The target is Ragulator complex protein LAMTOR5.

Target sequence: MEGALEHHLEDTMKNPSIAGVLCADSQGLNLGCRGTLSDEHAGVISVLAQQAAKLTSDPTDIPIVCLESDTGNIMIRKQGGITVAVHKMAS

Starting binder: MNNSREKVRLRVDIVRSDGEVETEVKVEFSLGGEVEVESEADVEETLRLVRAAVLLVRKLRRQ

All structures and binding effects described here are computed predictions, not measurements.

## Design 1

Problem: How do the mutations R16H, R48Y and L60N affect the starting binder, the initial working design?

Solution: The variant ranks lower. H16 gains a hydrogen bond to target D61, and Y48 still lies against target Q51. N60 hydrogen-bonds to target T71 but gives up leucine's packing against target H41 and I74, a plausible though unisolated cost.

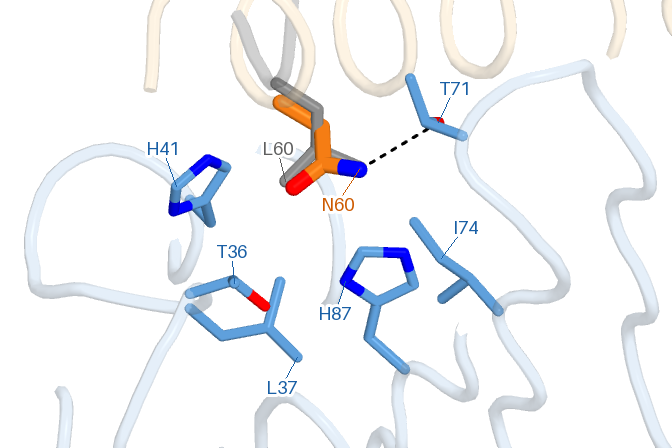
L60N near target H41, T71 and I74, with the old side chain gray, the new one orange and target residues blue. These views use one predicted model apiece and draw its polar contacts as dashes; the text follows the consensus of the predictions, so the two can differ.

## Design 2

Problem: What follows from V15F, E45V and A52L?

Solution: The prediction is about level, so none is kept. F15 adds packing with target I62, V45 with target Q51 and K54, and L52 with target V44 and V47. More contact need not mean a better design.

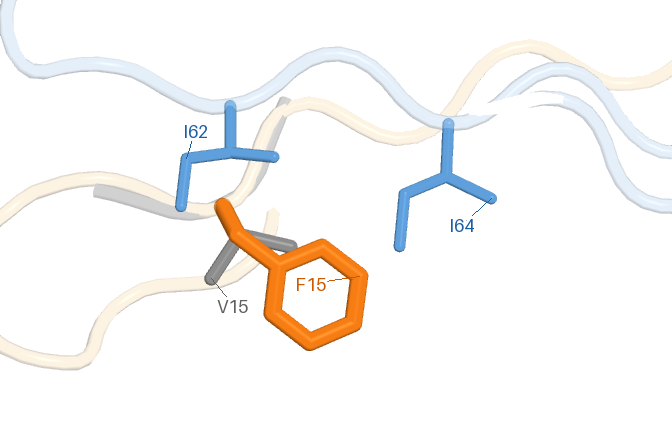
V15F beside target I62 and I64.

## Design 3

Problem: How do E6K, A52M and Q63K fare?

Solution: Together they are computed to be neutral. K6 replaces a like-charge pairing with a salt bridge to target D70, and M52 reaches target V44 and V47. K63 loses the hydrogen bonds to target T36, E40 and H41, so gains and losses may cancel.

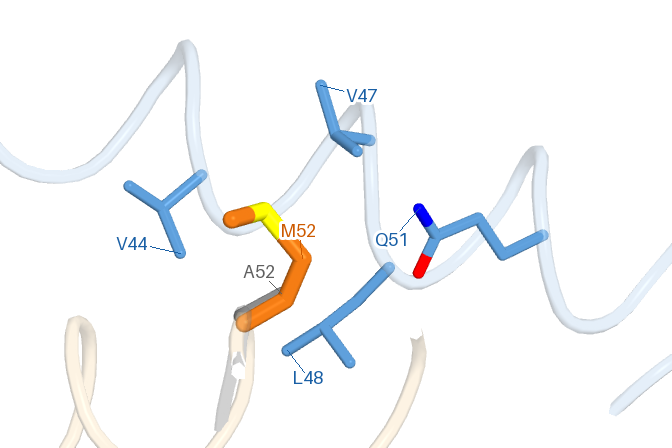
A52M with target V44, V47 and L48.

## Design 4

Problem: What does L60M do alone?

Solution: It ranks about the same. Methionine retains target H41 and I74 and extends to target L37 and H87, while binder Q63 loses its hydrogen bonds.

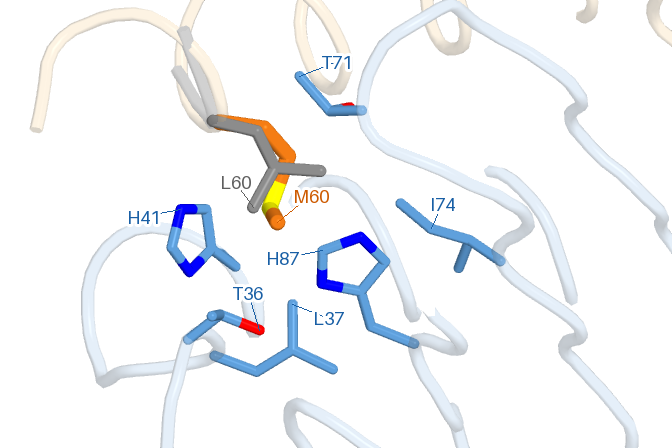
L60M among target L37, H41, I74 and H87.

## Design 5

Problem: Where do V12R, I14M and L60V place the binder?

Solution: It comes out far behind in the prediction, with no reliable binding arrangement. Originally, V12 rests against target A52 and L55, and I14 against target T56, D61 and P63. A long, charged arginine probably fits valine's nonpolar site poorly, though the other mutations may contribute.

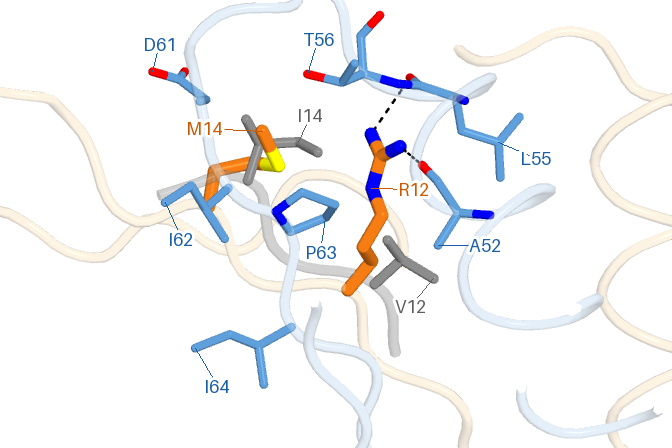
V12R and I14M near target A52, L55, T56 and P63.

## Design 6

Problem: What happens when V12R accompanies E6K and L10F instead?

Solution: This design also ranks far lower and cannot be placed with confidence. The shared V12R is the natural suspect, although enlarging L10, which meets target L67, could also crowd the interface.

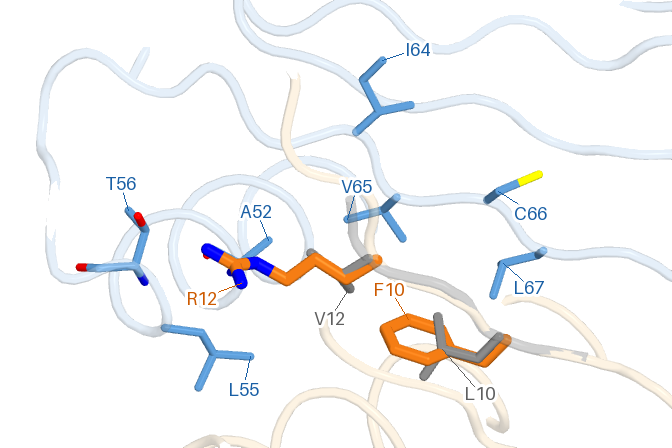
V12R and L10F near target A52, L55 and L67.

## Design 7

Problem: How does V25I compare with the working design?

Solution: It comes out about even and is set aside. The extra carbon on the binder's second strand turns a glancing contact with target L55 into packing, without a clear predicted benefit.

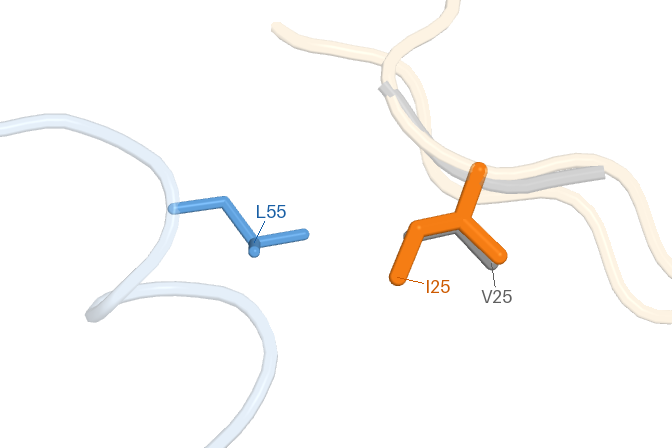
V25I beside target L55.

## Design 8

Problem: What about V25G?

Solution: This mutation is computed to be unfavorable. Contact with target L55 stays marginal, and binder Q63 loses hydrogen bonds to target E40 and H41. Glycine suits strands less well than valine, so the cost may lie in the binder's own fold.

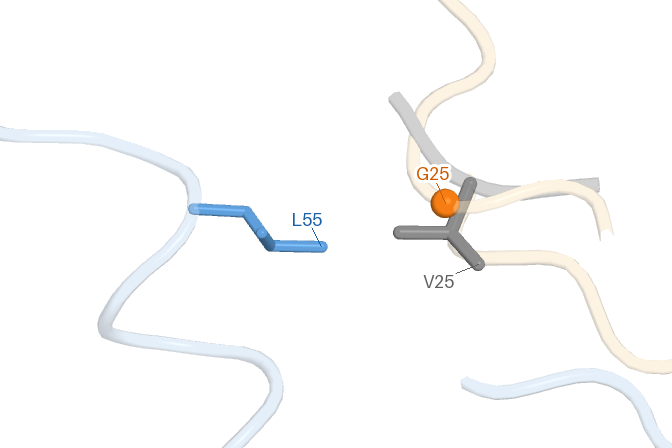
V25G beside target L55.

## Design 9

Problem: What is the effect of R61A?

Solution: The ranking is essentially unchanged. Arginine only grazes target T71, and alanine makes no lasting contact, so there appears to be little to lose.

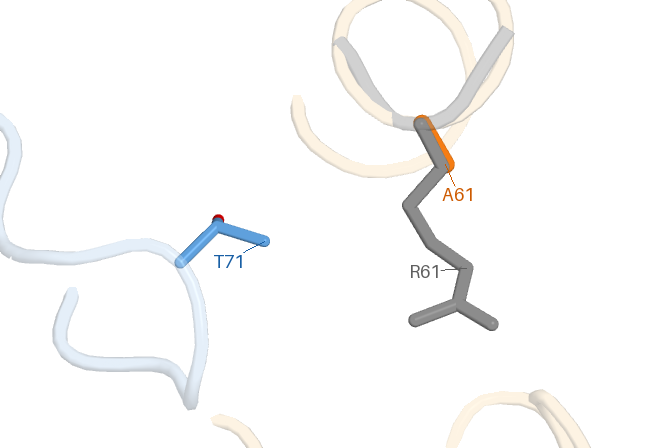
R61A near target T71.

## Design 10

Problem: How do R9F, V12E and E45K perform?

Solution: They are computed to be strongly unfavorable, leaving no trustworthy model of the complex. In the working design, R9 pairs its backbone with target E68, while V12 and E45 touch target L55. A charge at binder position 12 is again a likely cause, though never tested alone.

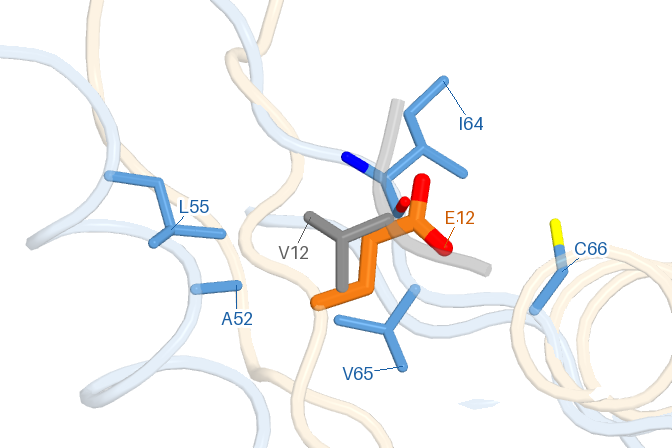
V12E overlaid on the earlier design's pose, near target A52, L55 and V65.

## Design 11

Problem: What results from L49M, A53V and R61Y?

Solution: The design comes out behind in the prediction. M49 gains target L48 and A52, V53 gains target L48, and Y61 settles against target T71. However, binder L60 loses target I74, and Q63 its bonds to target E40 and H41. The added bulk may shift the binder's helix.

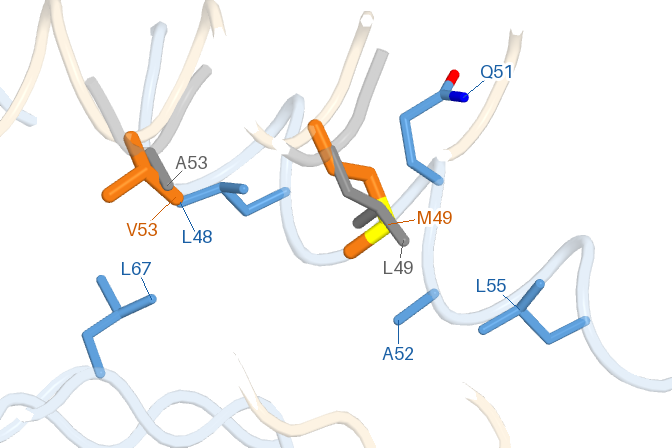
L49M and A53V with target L48, Q51, A52 and L67.

## Design 12

Problem: Where do K7P, E24V and E45I place the binder?

Solution: It ranks higher and becomes the working design. I45 extends from target L55 to Q51 and K54, V24 now packs against target L55, and P7, like lysine, only brushes target E68 and S69. Binder R61 also gains a salt bridge to target D70.

Replacing glutamates with nonpolar side chains around a leucine plausibly helps. Still, no single mutation earns the credit, and V45 reaches the same residues in the neutral design 2.

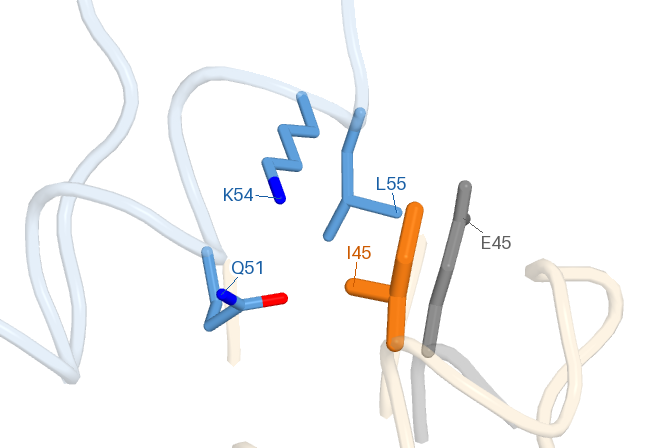
E45I with target Q51, K54 and L55.

## Design 13

Problem: What does V25I do in this new working design?

Solution: It comes out ahead in the prediction and is carried forward. Like valine, I25 only skims target L55, so direct contact does not explain the gain. Elsewhere, binder R9 forms a salt bridge with target E68, V12 meets target V65 and L56 meets target L67, while some other packing is lost. The contrast with design 7 suggests that the effect depends on the surrounding mutations.

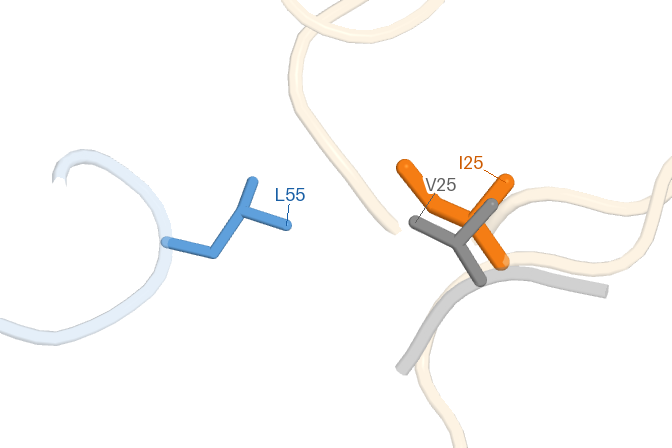
V25I next to target L55.

## Design 14

Problem: How does L60M fare now?

Solution: Again it ranks about the same and is not kept. Methionine adds target L37 and H87 as before, while binder R9 loses its salt bridge to target E68.

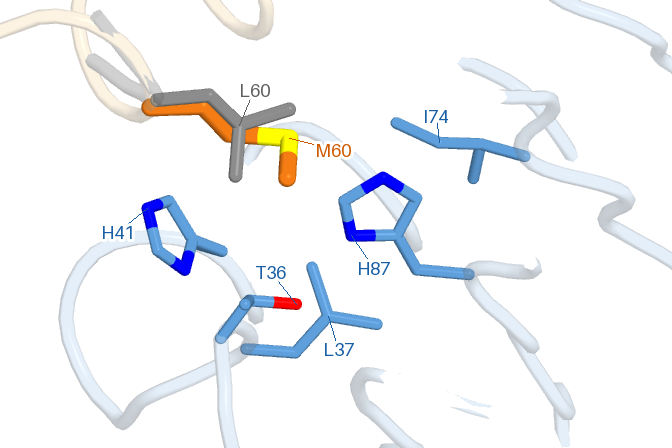
L60M with target L37, H41, I74 and H87.

## Design 15

Problem: What if D18N and L55R join L60M?

Solution: The combination is computed to be unfavorable. Binder position 18 has no stable target contact either way, and L60M alone is neutral. That points toward binder L55R, which trades leucine's packing against target V44 for a charged side chain that hardly reaches it.

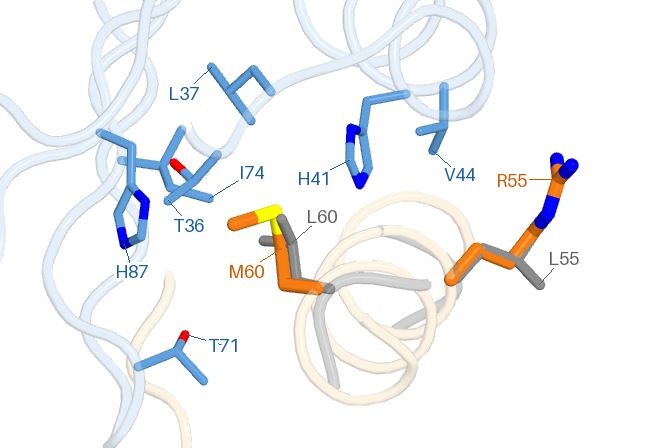
L60M and L55R near target L37, H41, V44 and I74.

## Design 16

Problem: How do R11E, L49S and K59R compare with the working design?

Solution: The variant ranks lower. E11 keeps its backbone bond to target C66 but loses the packing there and the salt bridge to target E68. The small, polar S49 largely releases target L48 and Q51, and R59 moves from target H41 and V44 to E40. Any of these could contribute.

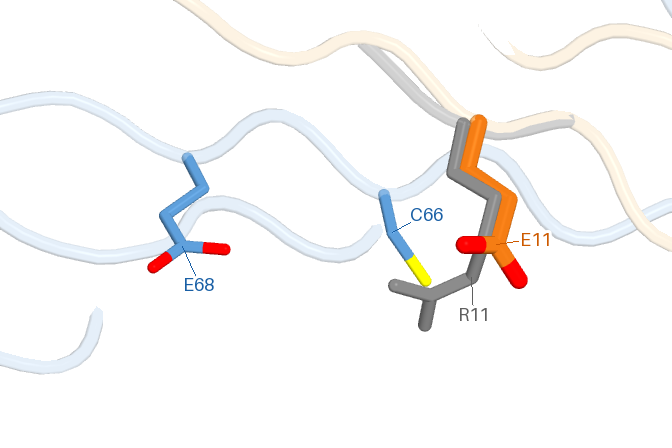
R11E beside target C66 and E68.

## Design 17

Problem: What is the effect of L49E?

Solution: It comes out far behind in the prediction. Glutamate touches target V47 instead of L48 and Q51, and binder I45 loses target K54 and L55. A charge is probably costly to bury here, unsettling the fit between the helices.

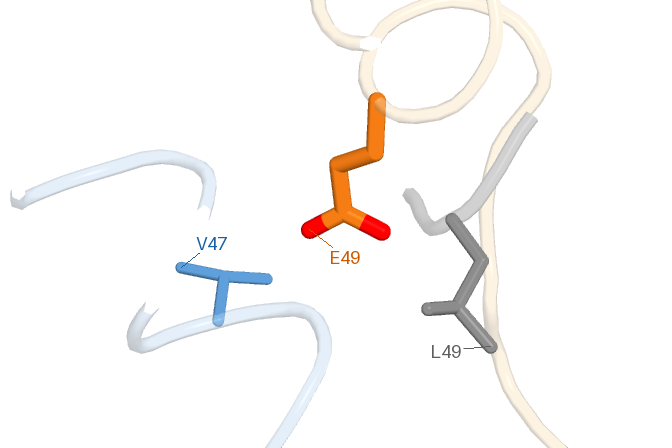
L49E near target V47, with the old binder overlaid on the new pose.

## Design 18

Problem: What follows from E6I?

Solution: This mutation is computed to be unfavorable. Isoleucine still touches target D70 and removes the like-charge pairing, but loses glutamate's hydrogen bonds to the backbone of target D70 and T71. Those bonds may outweigh the repulsion.

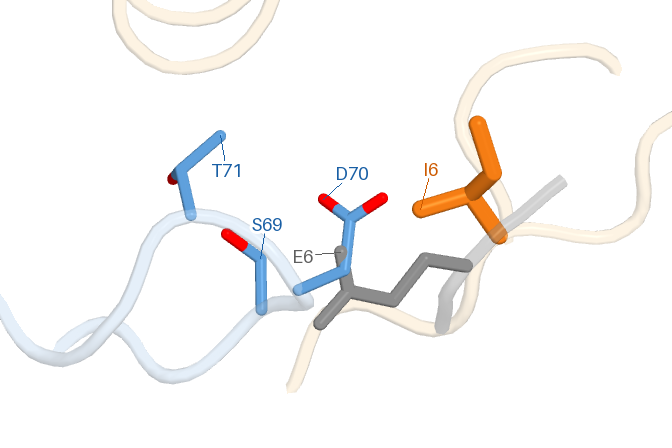
E6I with target S69, D70 and T71.

## What the target wants

The overall best is design 13, which carries K7P, E24V, V25I and E45I. It ranks far higher than the start, with a confidently predicted interface.

Final sequence: MNNSREPVRLRVDIVRSDGEVETVIKVEFSLGGEVEVESEADVEITLRLVRAAVLLVRKLRRQ

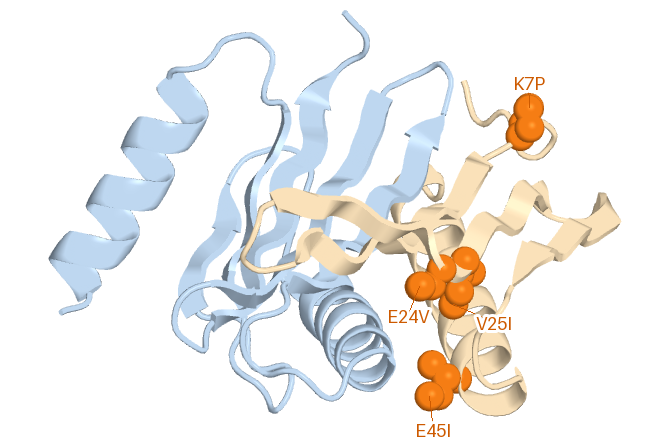
The final complex, with the target pale blue, the binder pale orange and side chains that differ from the start as orange spheres.

The predictions favor a binder strand whose R9, R11, D13 and V15 pair backbones with target E68, C66, I64 and I62. The arginines complement target E68, while nonpolar V8, L10, V12 and I14 supply packing. Binder position 6 appears to prefer a polar side chain beside target D70.

On the binder's helix, the predictions favor hydrophobic residues: I45 against target Q51, K54 and L55, L49 against target L48 and Q51, binder L55 against target V44, and L56 and L60 around target H41. Methionine does about as well at position 60. On the second strand, V24 and I25 belong to the favored combination despite little direct contact.

The predictions most clearly disfavor glutamate at binder position 49 and, judging from combined mutations, either charge at 12. Glycine at 25 and isoleucine at 6 also rank lower, as do combinations that reverse the charge at 11 or make 55 or 60 polar.